# Designing a minibinder against a DUF427 protein

The target is a DUF427 domain-containing protein from Myxococcia.

Target sequence: MAWEAFPEHRIEIDAQPIGLRVLHDGRILAETTRGLLLREGHYPPVVYIPREDVRMTRLARSDHSTHCPFKGDASYYDVRDDPEATRIAWSYETPFDQMSAIRNHLAFYTDRLTTEALRVESAGAGRGAESQRG

Starting binder sequence: NEEEKEKMKAEIRERIKNLSKQQLQDLYNFFKEKGPPFPEIMKKYGATKAILAEFETIKISIFVLKEFLNQ

Predicted complex (target, then binder):
Amino acid sequence: MAWEAFPEHRIEIDAQPIGLRVLHDGRILAETTRGLLLREGHYPPVVYIPREDVRMTRLARSDHSTHCPFKGDASYYDVRDDPEATRIAWSYETPFDQMSAIRNHLAFYTDRLTTEALRVESAGAGRGAESQRG
Amino acid sequence: NEEEKEKMKAEIRERIKNLSKQQLQDLYNFFKEKGPPFPEIMKKYGATKAILAEFETIKISIFVLKEFLNQ
Repeated sequence: MAWEAFPEHRIEIDAQPIGLRVLHDGRILAETTRGLLLREGHYPPVVYIPREDVRMTRLARSDHSTHCPFKGDASYYDVRDDPEATRIAWSYETPFDQMSAIRNHLAFYTDRLTTEALRVESAGAGRGAESQRG
Repeated sequence: NEEEKEKMKAEIRERIKNLSKQQLQDLYNFFKEKGPPFPEIMKKYGATKAILAEFETIKISIFVLKEFLNQ
């Protein structure tokens, strides 16, 4: 299994939650104070947003999917009724057990969207590095 | 150095020897296509020992995975 073959591959989630709002064309796609900041080796960090904090009615499930040997199968989402905004988010809906914390969370490609930090009690949200695919 | 690289190859070969072709392909694609943006990382932080070590490990991992996929 990938985790056994590459034990040095580290994935960690910060203890402090991230506050974040994600927008497209001025409309909110997601708004959370419970974002999970996932750090993976020297990869740019990624914020995973609980599904209940995502405006799912503004997204459409893509038929695109990928496989991550460490996390599982990723499904992808488009902005509904916007052919220029495809595959702007992904989710591991049935992740491997090691990644169960991100089950029912979505991550967004922030370089094509607008993000705003939201205050959480201890720290503001950071902007991640360039987008990652899961 | 070259001796350290050969030791790392041997370790990785032992760890992956019983993986299926599909598992090998998935790992190869992951490291080949999704690796850290090392040019940007090195530009921002410099070529620290830790960053160079991760870069080298990923290169060696890709090499060994490709060996097994070509069998």

All structures and outcomes here are computed predictions, not measurements.

## Design 1: L27F/S61K

Binder L27, in helix 2, touches target A2, F6, P69 and F70; S61, in helix 3, touches target F6. The variant is predicted to gain affinity and becomes the parent sequence. F27 keeps the leucine's contacts and adds target A5, while K61 forms a salt bridge with target E8. Fuller nonpolar packing and charge pairing may both help, but their effects cannot be separated.

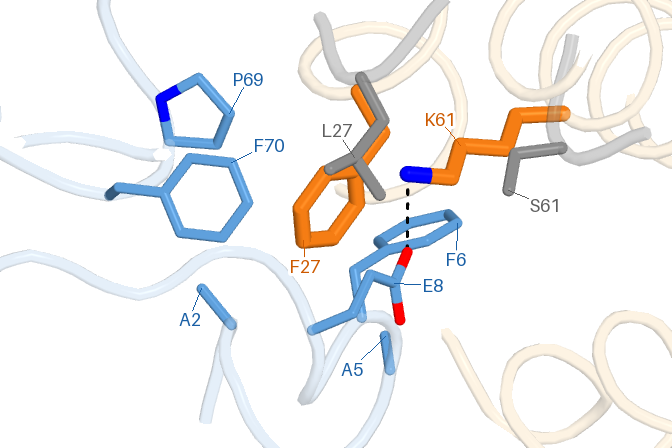
L27F/S61K near target F6, E8 and F70, with old side chains gray, new ones orange and target residues blue. Throughout, dashed lines are the polar contacts of just the one model drawn; the text counts only contacts that most of the models share.

## Design 2: I16E/I41A

Binder I16, in helix 1, rests on target F6; I41, in helix 2, meets target Y43 and P44. Relative to the parent sequence, predicted binding deteriorates sharply, and both replacements are dropped. No reliable complex emerges. Placing a charge beside an aromatic ring and shortening a nonpolar side chain could each undermine hydrophobic packing.

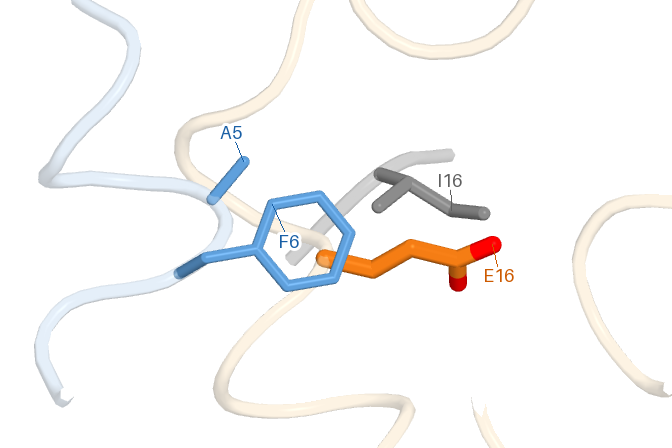
I16E laid onto the earlier pose, near target A5 and F6.

## Design 3: E40W/L65K

Binder E40, in helix 2, lies near the like-charged target D111; L65, in helix 3, touches target F6. The modelled interface is plausibly far less stable, so the parent sequence stands. The binder cannot be placed with confidence. Any relief of repulsion may be outweighed by tryptophan's bulk or the loss of leucine's packing.

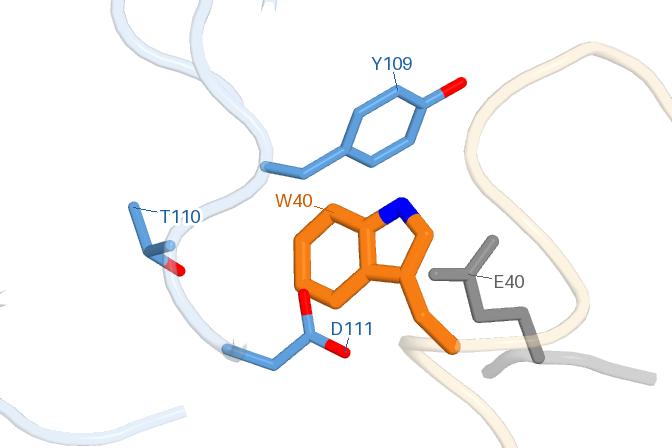
E40W laid onto the earlier pose, near target Y109, T110 and D111.

## Design 4: R15N/F30M

Binder R15, in helix 1, contacts target A5 and P7; F30, in helix 2, covers target H9, C68, P69 and F70. The pair is predicted to leave binding about unchanged and is not kept. N15 hydrogen-bonds to the backbone of target A5, and M30 retains only target P69 and F70. Either the lost contacts matter little, or the new bond compensates.

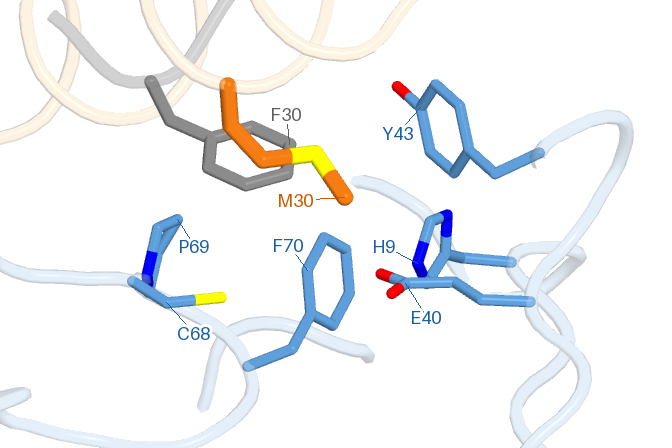
F30M near target H9, C68, P69 and F70.

## Design 5: E40Q/I58V

Binder E40 sits near target D111, and I58, in helix 3, grazes target Y43. In predicted binding, this is neither a gain nor a loss, and the parent sequence stays. Neither new residue makes a lasting target contact, which suggests that the repulsion and the glancing contact are both minor.

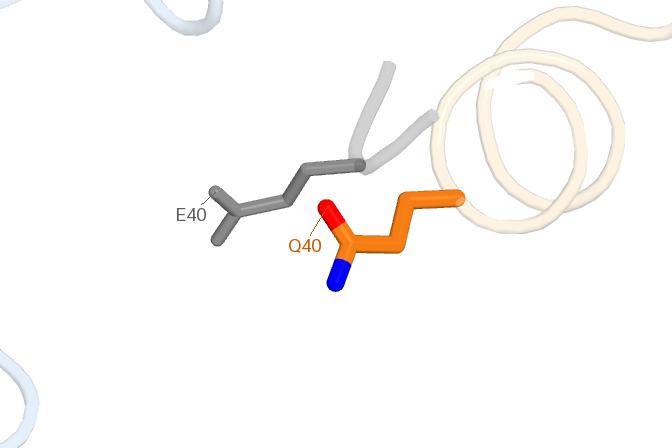
E40Q, with the old binder laid onto the new pose.

## Design 6: G35A/A50G

Binder G35, in helix 2, has no stable target contact; A50, in helix 3, touches target H42. The variant is expected to gain affinity and is carried forward. A35 still lacks a steady partner and G50 only brushes target H42, but binder I51 now packs against that histidine, E54 hydrogen-bonds to its side chain, and Y45 reaches target Y43. The benefit may be indirect, with alanine steadying the helix or glycine making room.

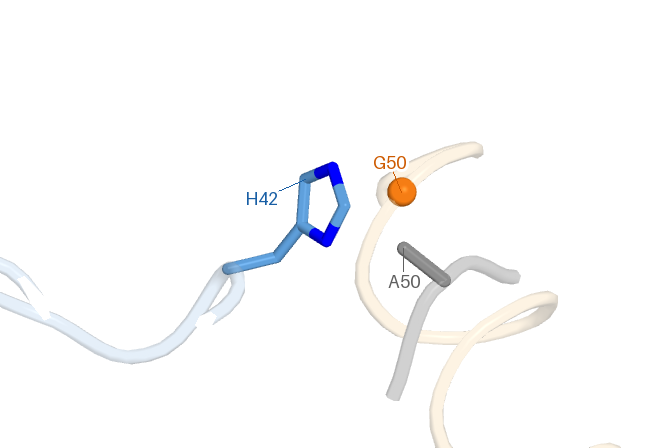
A50G beside target H42.

## Design 7: E54L

Binder E54, in helix 3, touches target G41 and Y43 and hydrogen-bonds to the backbone and side chain of target H42. Computed binding deteriorates, so E54 stays. Leucine lies against target H42 and Y43, but its side chain cannot form hydrogen bonds, which probably explains the loss. The salt bridge from binder K34 to target E40 also disappears.

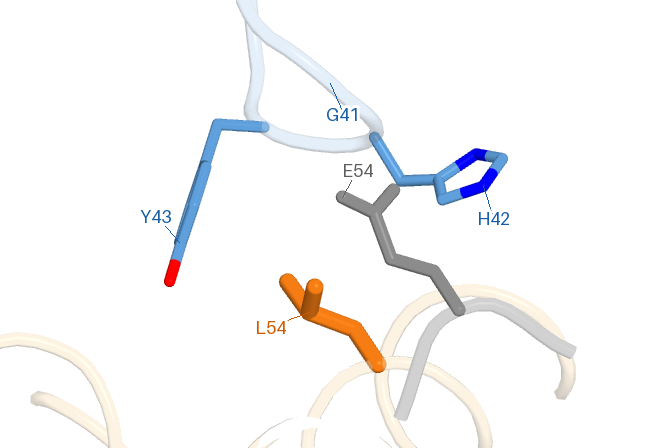
E54L near target G41, H42 and Y43.

## Design 8: R15L/E54D

Binder R15 lies against target A5 and P7, while E54 bonds to target H42. The predicted interface is much less stable, and the pair is discarded. Both new residues preserve those interactions, yet binder I12, Y45 and I51 lose their packing. The shorter aspartate may keep its bonds at the expense of nearby contacts, although R15L could also contribute.

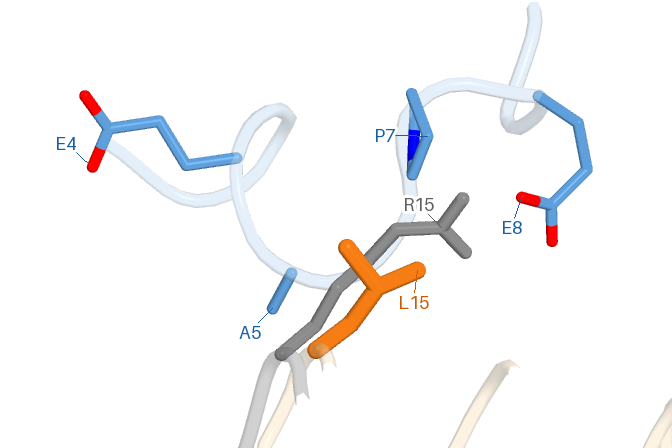
R15L near target A5, P7 and E8.

## Design 9: F30L/F31I

In binder helix 2, F30 covers target H9, C68, P69 and F70, and F31 touches target F6 and F70. The replacements are predicted to weaken binding greatly, so both phenylalanines stay. The model finds no dependable arrangement. Smaller, branched side chains may fill this surface poorly; the earlier tolerance of methionine at 30 casts suspicion on F31I without isolating it.

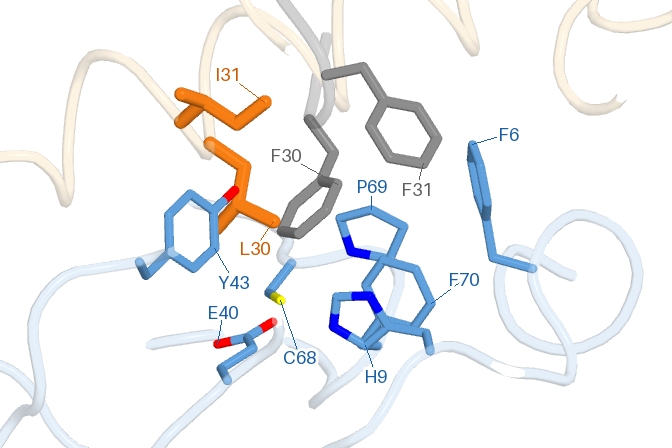
F30L/F31I near target F6, H9, P69 and F70.

## Design 10: D26N/K61S

Binder D26, in helix 2, touches target H67; K61 meets target F6 and pairs with target E8. In predicted binding, this is a step backward, and the parent sequence is retained. N26 keeps its contact, whereas S61 cannot form the salt bridge. That loss is a plausible cause, although binder R15 takes up target E8 and other contacts change too.

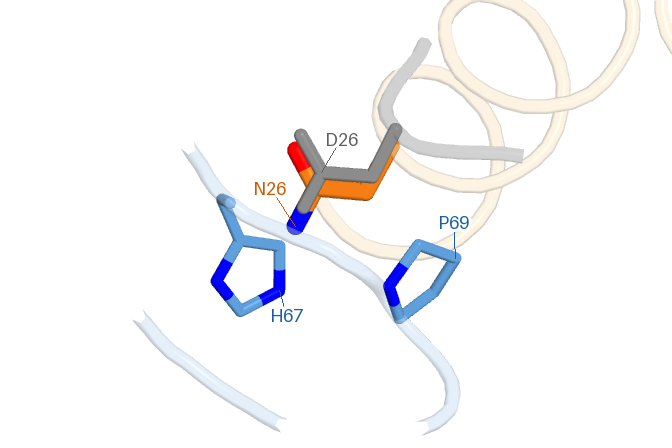
D26N near target H67 and P69.

## Design 11: F27M/I58L

Binder F27 spans target A2, A5, F6, P69 and F70, and I58 touches target Y43. The variant is predicted to lose considerable affinity and is set aside. M27 misses target F70, and binder L58 and Y45 lose hold of target Y43. Since valine was tolerated at 58, removal of the ring at 27 seems the likelier cause.

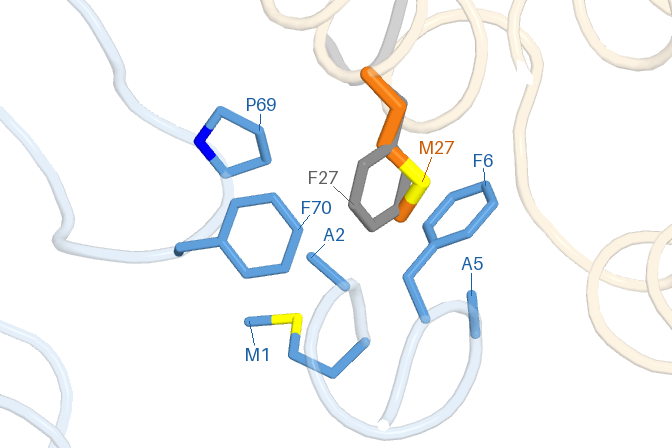
F27M near target A2, A5, F6, P69 and F70.

## Design 12: R15L/F27L

Binder R15 touches target A5 and P7, while F27 bridges the target segments around F6 and F70. Modelled binding deteriorates markedly, and neither replacement is kept. L15 loses target P7, and L27 loses target A5. This again suggests a preference for phenylalanine at 27, but R15L also appears in design 8 and may share responsibility.

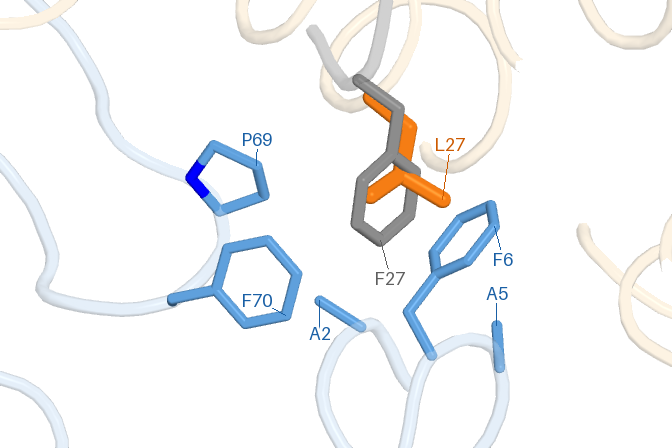
F27L near target A5, F6 and F70.

## Design 13: D26Y/Y45I

In binder helix 2, D26 meets target H67, and Y45 lies against target Y43 and P44. The computed interface is plausibly far less stable, so the parent sequence stands. Y26 hydrogen-bonds to target H9 and E40, but I45 loses contact and the binder shifts, separating its R15 from target A5 and P7. The new bonds apparently fail to repay the disturbed packing.

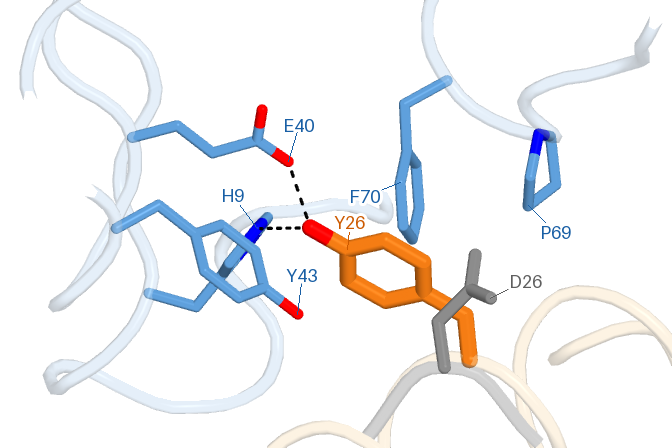
D26Y near target H9, E40 and F70, with the old binder laid onto the new pose.

## Design 14: L19F/P37H

Binder L19, in a loop, skims target A5; P37, in helix 2, has no consistent contact in the parent sequence. The pair is predicted to strengthen binding and is adopted. F19 packs against target E4 and A5. H37 only brushes target Y43, but binder F38 and I41 now settle against it. The larger ring may improve coverage, and removing proline may relax the helix.

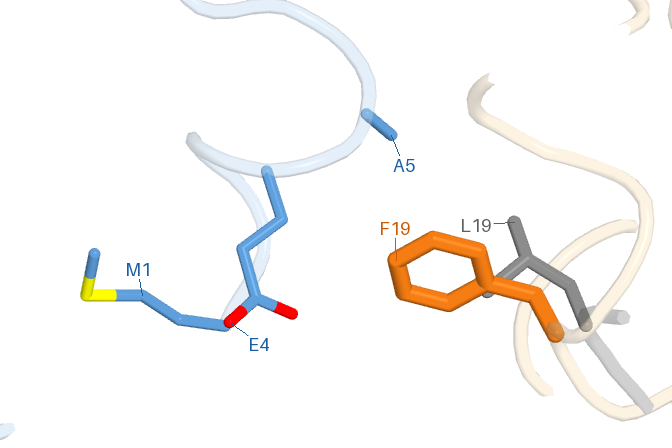
L19F near target M1, E4 and A5.

## Design 15: K34F/I58F

Binder K34, in helix 2, rests on target Y43, which I58 touches only lightly. For predicted binding, the pair is a setback and is dropped. F34 still meets target Y43, while F58 finds no steady partner. The rings add no contacts, but the contacts do not explain the decline.

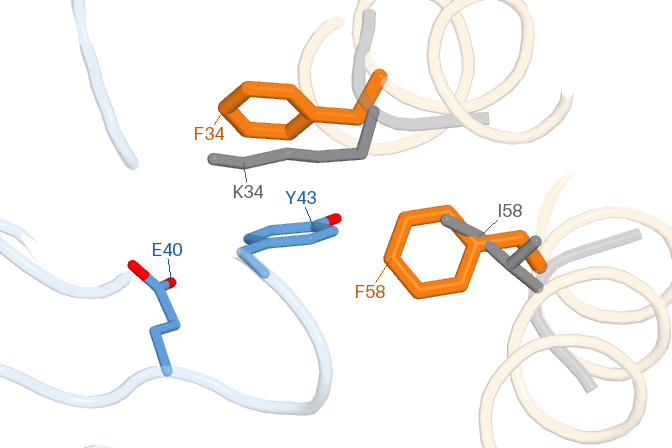
K34F/I58F near target E40 and Y43.

## Design 16: F19K/E54P

Binder F19 covers target E4 and A5, and E54 hydrogen-bonds to target H42. The variant is expected to lose much affinity and is rejected. K19 gains a salt bridge with target E4, but P54 touches target H42 without hydrogen bonds. Their loss likely matters, as in design 7, and proline may also distort helix 3.

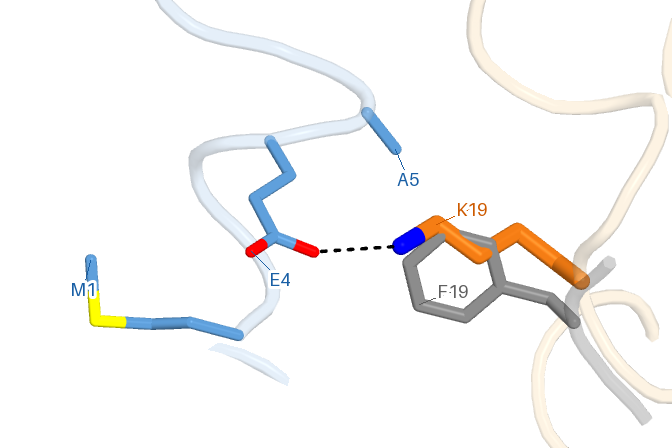
F19K near target M1, E4 and A5.

## Design 17: F38L

Binder F38, in helix 2, lies against target Y43. Relative to the parent sequence, predicted binding improves, and the replacement is kept. L38 holds the same contact, while binder I12 gains target F6 and I16 gains target A5. The smaller side chain may let the binder seat better.

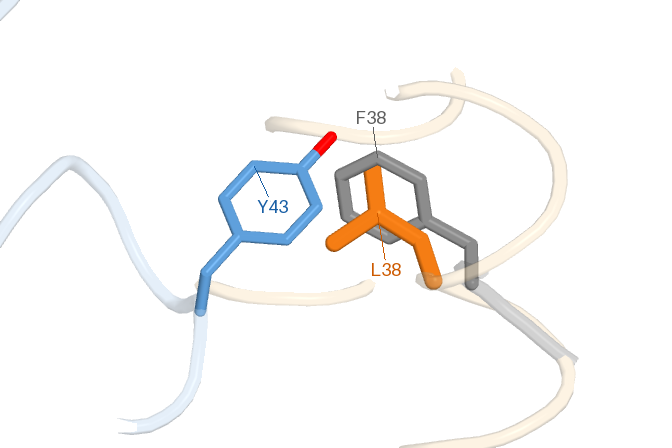
F38L beside target Y43.

## What the predictions favor

Design 17 is the best overall, carrying L19F/L27F/G35A/P37H/F38L/A50G/S61K. Its interface is confidently modelled, and its predicted binding is far better than that of the starting sequence.

Final binder sequence: NEEEKEKMKAEIRERIKNFSKQQLQDFYNFFKEKAPHLPEIMKKYGATKGILAEFETIKIKIFVLKEFLNQ

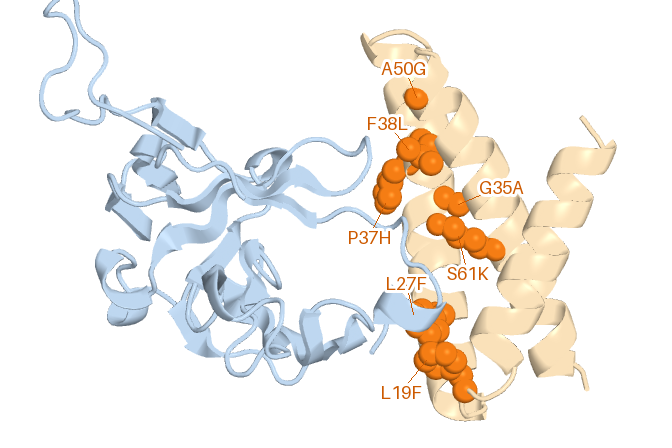
The final complex, with the target pale blue, the binder pale orange and changed side chains as orange spheres.

The predictions favor broad nonpolar coverage of target A5, F6, P69 and F70, centered on binder F27, F30 and F31 and bordered by I12, I16, F19 and L65. Around target Y43, they favor leucine over phenylalanine at binder position 38, alongside K34, H37 and I41. The preferred polar partners are binder E54, hydrogen-bonding to target H42, and, less certainly, K61, pairing with target E8. Binder A35 and G50 are favored as a pair, probably indirectly.

The predictions disfavor removing the hydrogen bonds at binder position 54. Paired replacements also caution against shortening E54, losing the rings at 27 or 31, placing charges at 16 or 65, and adding aromatic bulk at 26, 34, 40 or 58.